The target is a rhodanese domain protein from Kangiellaceae.

Target sequence: MSTFEWQESDQVQLISPEQLKQWASQQDAPLVIDVRNEDEHKTDKQQLKFVIDESLKNIPITEFGSHINQLDPDQPIVLVCQVGQKSFNAASLLIQADFSCVYSLHGGMEALKRSEE

Starting nanobody sequence: EVQLLESGGGLVQPGGSLRLSCAASGFTFSKDIMSWVRQAPGKGPEWVSGISGDGDFIYYARSVKGRFTISRDNSKNTLYLQMNSLRAEDTAVYYCARLDLGSDYPITPLGSPYRGQGTLVTVSS

A model of the two together, with the target as the first chain:
């Protein structure tokens, strides 16, 4: 039985859909932030609940900067967007702000959906 | 048409101070994350500091923390960088940049299409 062994880093780390599913099922599951707009988030929420439970937040990318103070910089965070570019950008900002454990979902929601069948 | 114009650079002795300004126009300045980026001669660019649109979140590169202070005046559409205790390694062209987290390209110090022409800071005896 494997577990996902997350680590602290001063750089954005990439995480695959399979790794995110494993980590989200662990007791040390990360905070997952979807940076897409509200409509996109609501459309895919059913698929995300097979991977992630109540630790999912939606902070649209256009509002991301104003929410950073509400985030714990020592808490592991995984950022998600549609294809992985916007979430990587948001993750890069968190790393510059000295967040210690930041991942971006490689391939975004498109990759996650593909991994579900 | 987004425009960013840096000013305030110059020659200063080690230990000295400078204040940079960036005049912004063509976008809603108060809503955007703004940053300072620098590029020393022959070196890659690096992030210096950033500030959220409302000013409530600020970050600094470790190399400048405690010496530089970023600020903004949203009523004047102006971004500032107060640089104190300057060192030779602070010599660089300093750019003001608007961060576009929603872009289709990576945000890197040179990746933003919205930065000015820069202002040169030289720290030398």
């Amino acid at each position: 039985m494997s577990t996902f062994e997350w680590q602290e880093s001063d750089q954005v780390q990439l995480i695959s859909p399979e790794q995110l599913k494993q980590w989200a099922s662990q007791q040390d599951a990360p905070l997952v932030i979807d940076v897409r707009n509200e409509d996109e988030h609501k459309t895919d929420k059913q698929q995300l609940k097979f991977v992630i439970d109540e630790s999912l937040k939606n902070i649209p990318i256009t509002e991301f900067g104003s929410h950073i103070n509400q985030l714990d910089p020592d808490q592991p965070i995984v950022l998600v967007c549609q294809v992985g570019q916007k979430s990587f950008n948001a993750a890069s900002l968190l790393i510059q702000a000295d967040f210690s454990c930041v991942y971006s979902l490689h391939g975004g929601m498109e990759a996650l959906k593909r991994s579900e069948e | 048409e987004v425009q960013l114009l840096e000013s305030g650079g110059g020659l200063v002795q080690p230990g000295g101070s400078l204040r940079l300004s960036c005049a912004a126009s063509g976008f809603t300045f108060s809503k955007d994350i703004m940053s300072w980026v620098r590029q020393a001669p022959g070196k890659g660019p690096e992030w210096v500091s950033g500030i959220s649109g409302d000013g409530d979140f600020i970050y600094y590169a470790r190399s400048v923390k405690g010496r530089f202070t970023i600020s903004r005046d949203n009523s004047k559409n102006t971004l500032y960088l107060q640089m104190n205790s300057l060192r030779a390694e602070d010599t660089a062209v300093y750019y003001c940049a608007r961060l576009d987290l929603g872009s289709d390209y990576p945000i890197t110090p040179l990746g933003s299409p919205y930065r000015g022409q820069g202002t040169l800071v030289t720290v030398s005896s």

All structures and binding outcomes here are predictions, with no experimental measurements behind them.

Problem: In the binder's CDR3, S103 makes a backbone hydrogen bond with target N89. How does S103G compare with the starting design?

Solution: The swap is computed to be unfavorable, so the start remains the current lead. The variant cannot be placed reliably on the target. Glycine may make the loop too flexible.

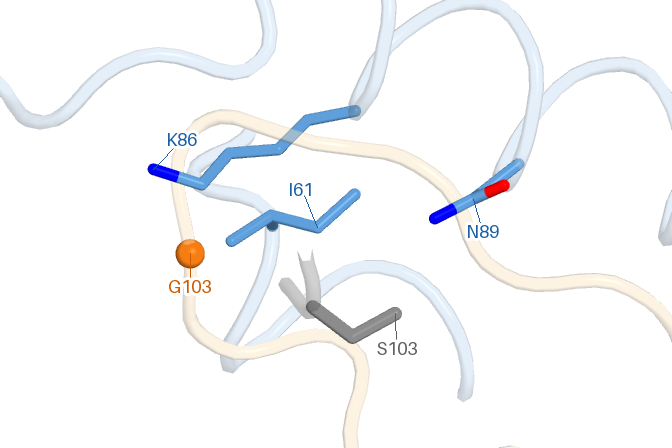
S103G is overlaid on the earlier pose near target I61, K86 and N89, with the old side chain gray, the new one orange and target residues blue. Dashes in these pictures mark polar contacts in a single prediction; the text follows the consensus of the predictions, so the two can differ.

Problem: Binder G102, in CDR3, grazes target I61 and K86. What does G102F do?

Solution: This variant is a far poorer predicted binder, with no dependable pose. A bulky ring may not fit here.

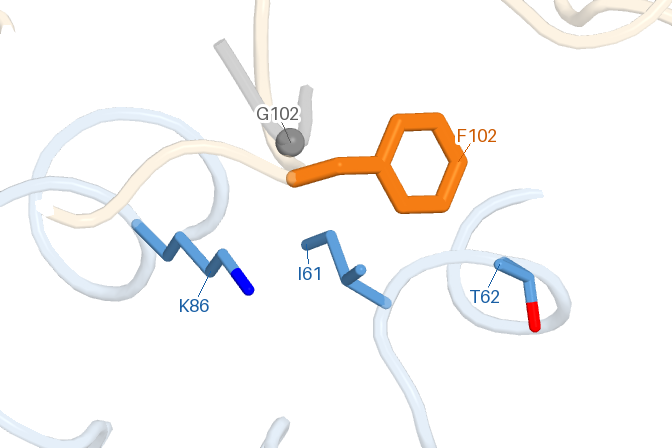
G102F is shown with target I61, T62 and K86.

Problem: CDR3 residue D100 has only slight contact with target N89. How does D100I fare?

Solution: It is expected to be a much weaker binder, and its placement is uncertain. The aspartate might support the loop's shape, since its target contact explains little.

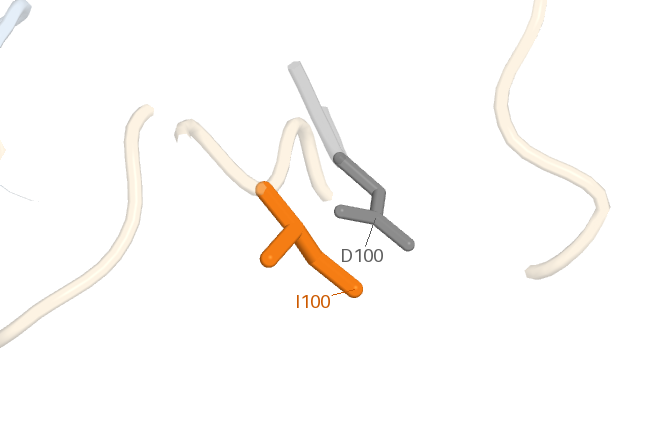
D100I is overlaid on the earlier pose, with no target residue near enough to draw.

Problem: Y59, in CDR2, rests against target L93, Q96 and A97. What follows from Y59W?

Solution: The variant is a better predicted binder and becomes the current lead. W59 touches the same residues, while binder P106 gains packing against target Q85, and binder I107 against target S92. The larger ring probably covers this helical patch more fully.

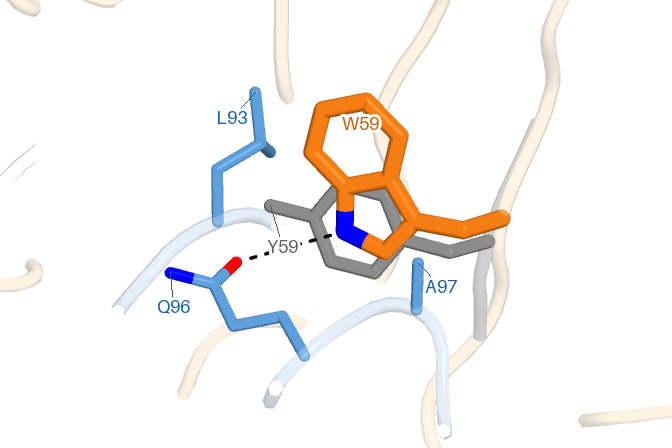
Y59W is shown with target L93, Q96 and A97.

Problem: In the current lead, CDR3 residue D104 forms a salt bridge with target K86. What is the effect of D104S?

Solution: The swap is computed to be strongly unfavorable, and no reliable pose emerges. Neutral serine cannot form the salt bridge, which may explain the loss.

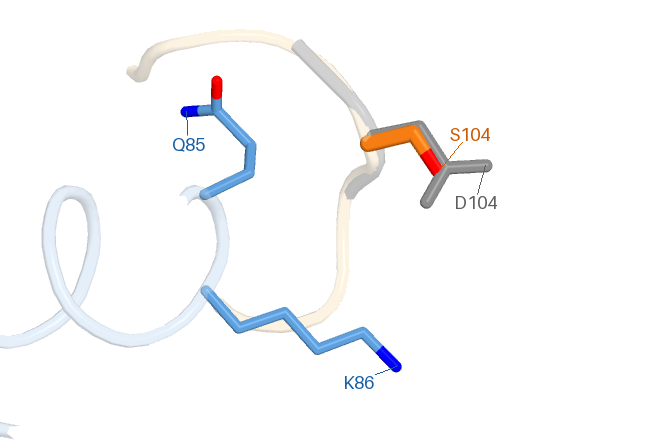
D104S appears beside target Q85 and K86.

Problem: I107, in CDR3, lies against target N89 and S92 and makes a backbone hydrogen bond with that N89. How does I107N compare?

Solution: A weaker binder is expected. The backbone bond survives, but the packing goes. Binder T108 and P109 gain contacts around target S92 and L93, while binder W59 loses target Q96 and framework R62 loses its salt bridge to target D98. A polar side chain seems less suited to this surface.

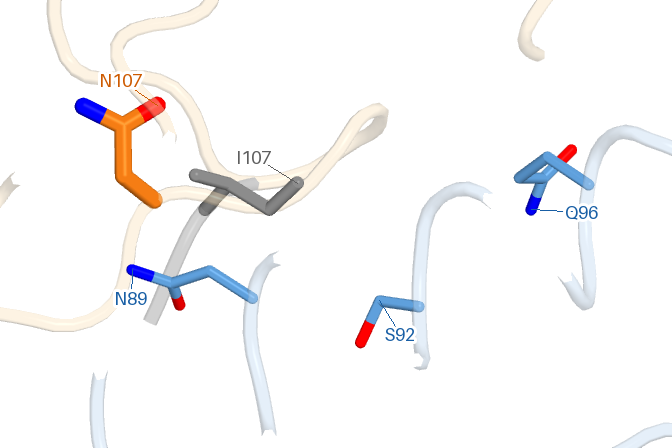
I107N appears with target N89, S92 and Q96.

Problem: CDR3 residue G102 now makes a backbone hydrogen bond with target K86. What happens with G102D?

Solution: The swap is computed to be favorable and joins Y59W in the current lead. D102 keeps the backbone bond, packs against target I61 and K86, and forms a salt bridge with that lysine. A compact acid plausibly complements the positive charge where phenylalanine offers only bulk.

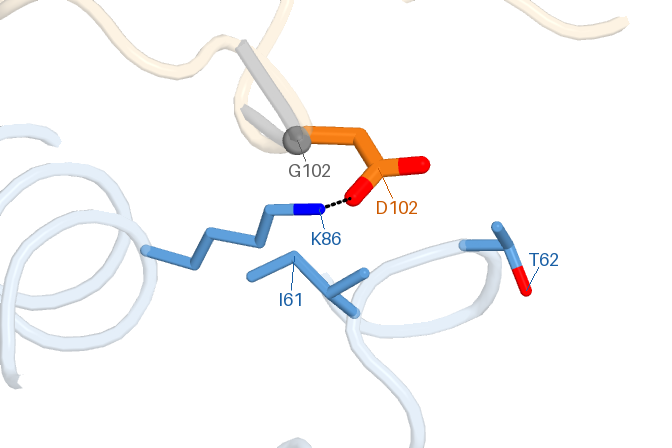
G102D is drawn with target I61, T62 and K86.

Problem: In this lead, CDR2 residue W59 contacts target Q96 and A97. How does W59M fare?

Solution: The result is a far poorer predicted binder. M59 touches target L93, Q96 and A97, and binder P109 also reaches that Q96. However, binder R62 loses its salt bridge to target D98, and binder I107 leaves target S92. A flexible chain apparently cannot replace a rigid ring.

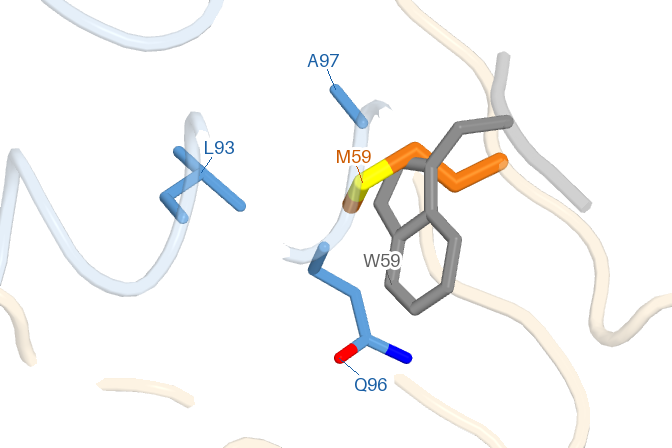
W59M is drawn with target L93, Q96 and A97.

Problem: I33 in CDR1 sits against target G65, and P106 in CDR3 against target Q85. What does I33N/P106Q do?

Solution: The pair is computed to be unfavorable. Binder N33 only brushes target G65, and binder Q106 packs against target F88 instead of Q85. Lost hydrophobic contact or lost proline rigidity could be responsible, but the swaps cannot be judged separately.

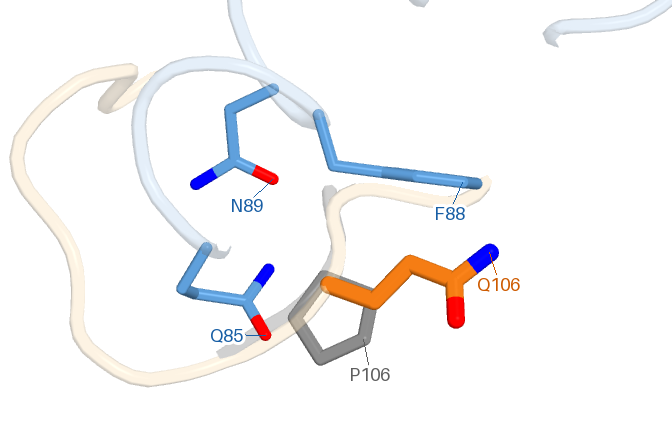
P106Q is shown with target Q85, F88 and N89.

Problem: D56 in CDR2 makes a backbone hydrogen bond with target N69, and L99 in CDR3 grazes target L93. What comes of D56S/L99I?

Solution: This variant is expected to be a stronger binder, and both swaps enter the current lead. Binder S56 lightly touches target G65, S66 and N69 without the hydrogen bond, and binder I99 still only grazes target L93. These contacts do not explain the gain.

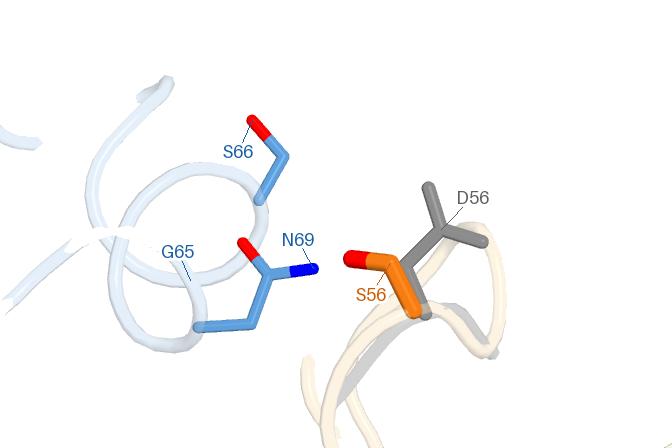
D56S is shown with target G65, S66 and N69.

Problem: CDR2 residue W59 now covers target L93, Q96 and A97. How does W59S compare?

Solution: A much weaker binder is expected. S59 scarcely reaches target Q96 and A97, and is probably too small and polar to cover the patch.

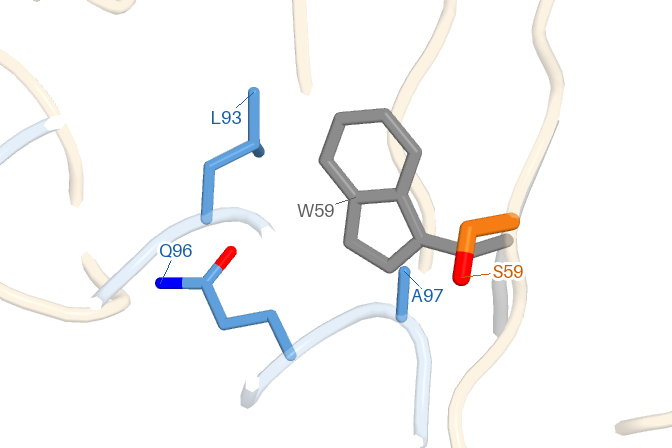
W59S appears with target L93, Q96 and A97.

Problem: S56, in CDR2, skims target G65, S66 and N69. What is the effect of S56H?

Solution: It gives a poorer predicted binder. H56 keeps only faint contact with target N69, and binder S52 loses its packing against target G65. The larger side chain may nudge CDR2 out of position.

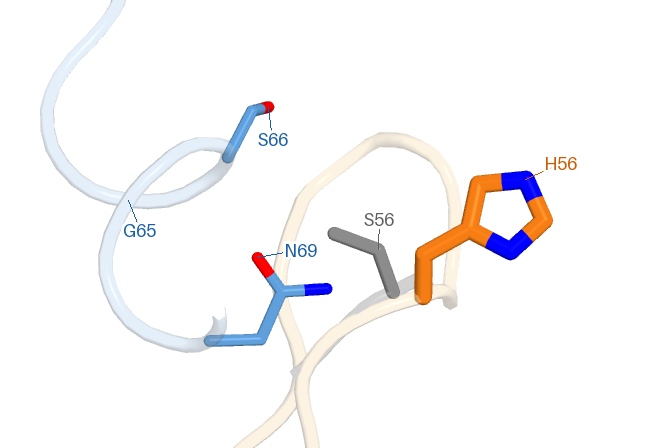
S56H appears with target G65, S66 and N69.

Problem: CDR3 residue I99 makes marginal contact with target L93. What happens with I99L?

Solution: Restoring leucine is computed to be strongly unfavorable. Its contact stays marginal, while binder P109 gains target Q96 and binder I107 loses target S92. This suggests that I99 drives the benefit of D56S/L99I, perhaps because branching near the backbone helps shape CDR3.

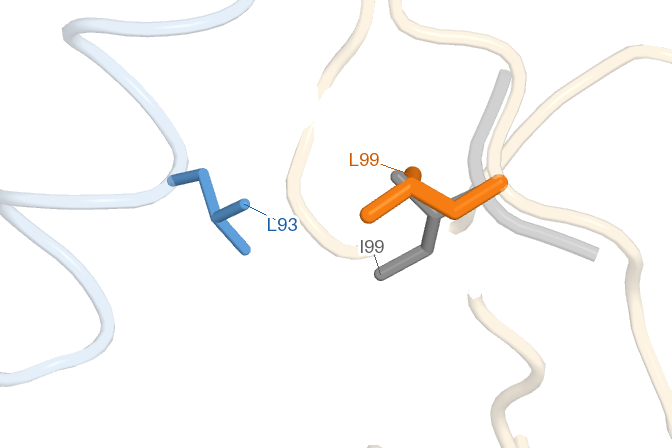
I99L is drawn beside target L93.

Problem: In CDR2, D54 brushes target S66, and W59 lies on target L93, Q96 and A97. How does D54S/W59Y fare?

Solution: The variant is expected to be a weaker binder. S54 has no steady target contact, and binder S52 loses target G65. Binder Y59 keeps the same packing partners and adds a hydrogen bond to target Q96. The outcome fits the earlier preference for tryptophan, though D54S may contribute.

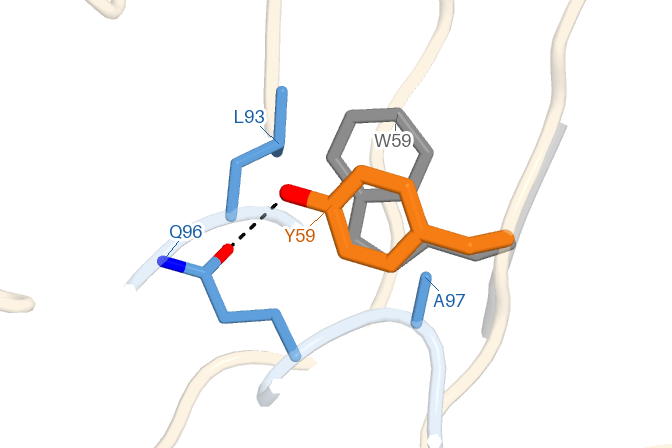
W59Y is drawn with target L93, Q96 and A97.

Problem: With CDR2 residue W59 against target L93, Q96 and A97, what does W59I do?

Solution: It yields a far poorer predicted binder. I59 retains target Q96 and A97 but not L93, and binder S52 and I107 lose target G65 and S92, respectively. Hydrophobicity alone seems insufficient without a broad aromatic face.

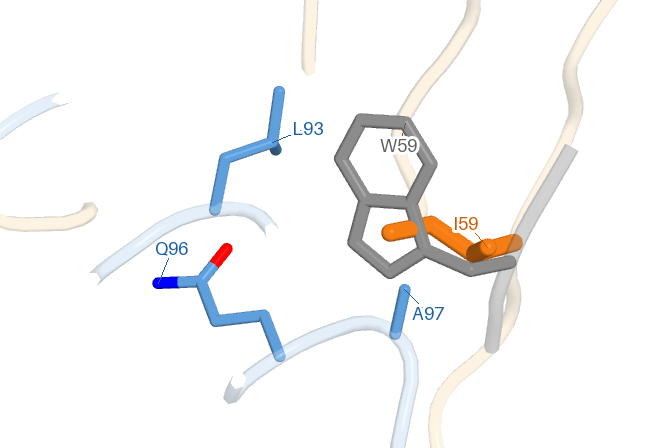
W59I is shown with target L93, Q96 and A97.

Problem: S56 in CDR2 skims target G65, S66 and N69, while D102 in CDR3 packs against target I61 and K86 and forms a salt bridge with the lysine. What follows from S56D/D102G?

Solution: Together the swaps are computed to be unfavorable. Binder D56 regains its backbone bond to target N69, but binder G102 only grazes its partners. Binder D104 takes over the bridge to target K86, and binder S52 loses target G65. Given the earlier G102D result, removing that aspartate probably contributes.

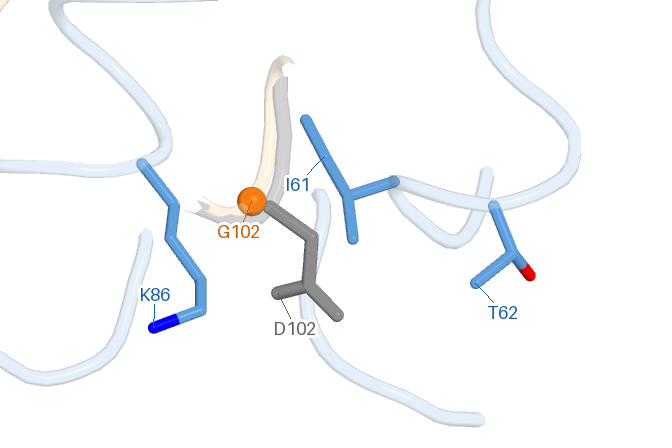
D102G is shown with target I61, T62 and K86.

Problem: CDR3 residue I107 rests on target N89 and S92, with a backbone hydrogen bond to the former. How does I107S compare?

Solution: The variant is expected to be a much weaker binder. S107 keeps only the backbone bond. Binder I33, T108 and P109 gain packing against target L93, S92 and Q96, respectively, but binder R62 loses its bridge to target D98. As with asparagine, new contacts elsewhere apparently cannot replace isoleucine's nonpolar bulk.

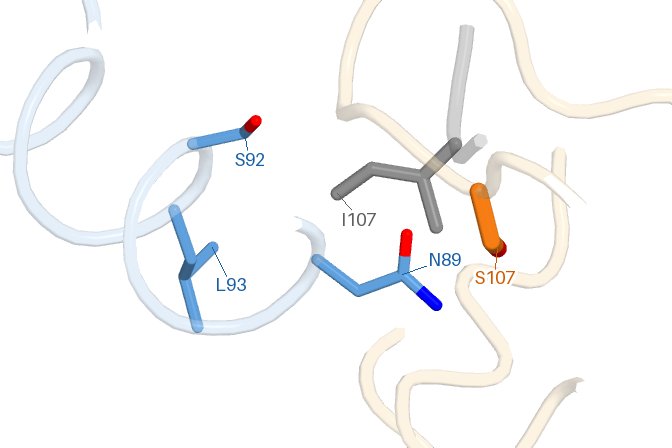
I107S appears with target N89, S92 and L93.

The best design overall carries D56S/Y59W/L99I/G102D. It is a far better predicted binder than the start, and its interface is modelled with confidence.

Final sequence: EVQLLESGGGLVQPGGSLRLSCAASGFTFSKDIMSWVRQAPGKGPEWVSGISGDGSFIWYARSVKGRFTISRDNSKNTLYLQMNSLRAEDTAVYYCARIDLDSDYPITPLGSPYRGQGTLVTVSS

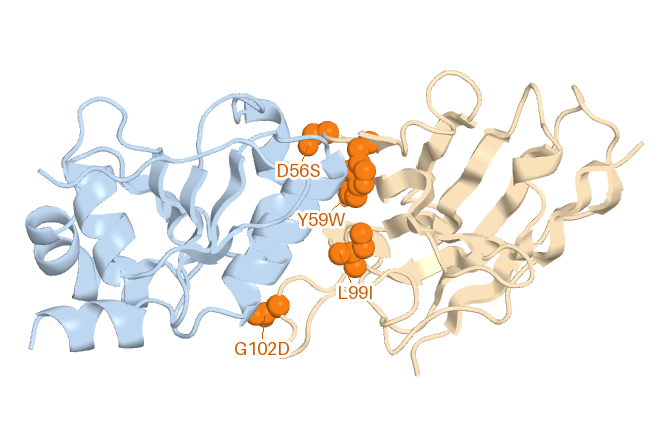
The final complex shows the target in pale blue and the binder in pale orange, with side chains that differ from the start as orange spheres.

Against this largely helical site, the predictions favor a broad aromatic at binder position 59, preferably tryptophan, over target L93, Q96 and A97. In CDR3 they favor aspartate at 102 beside target K86, isoleucine at 107 against target N89 and S92, and isoleucine at 99, possibly for loop shape. Serine at binder position 56 has no demonstrated benefit of its own.

The modelled interface also rests on backbone hydrogen bonds from binder L101, S103, Y105 and I107 to target N89. Binder L101 packs against target I61, F64 and L93, and binder F57 against target I68, N69 and A97. Framework W47 and R62 engage target Q96 and D98, respectively.

In the binder, the predictions disfavor nonaromatic residues at 59, polar ones at 107, leucine at 99, histidine at 56 and phenylalanine at 102. They also argue for keeping D100, S103 and D104, where each swap tried leaves the pose uncertain.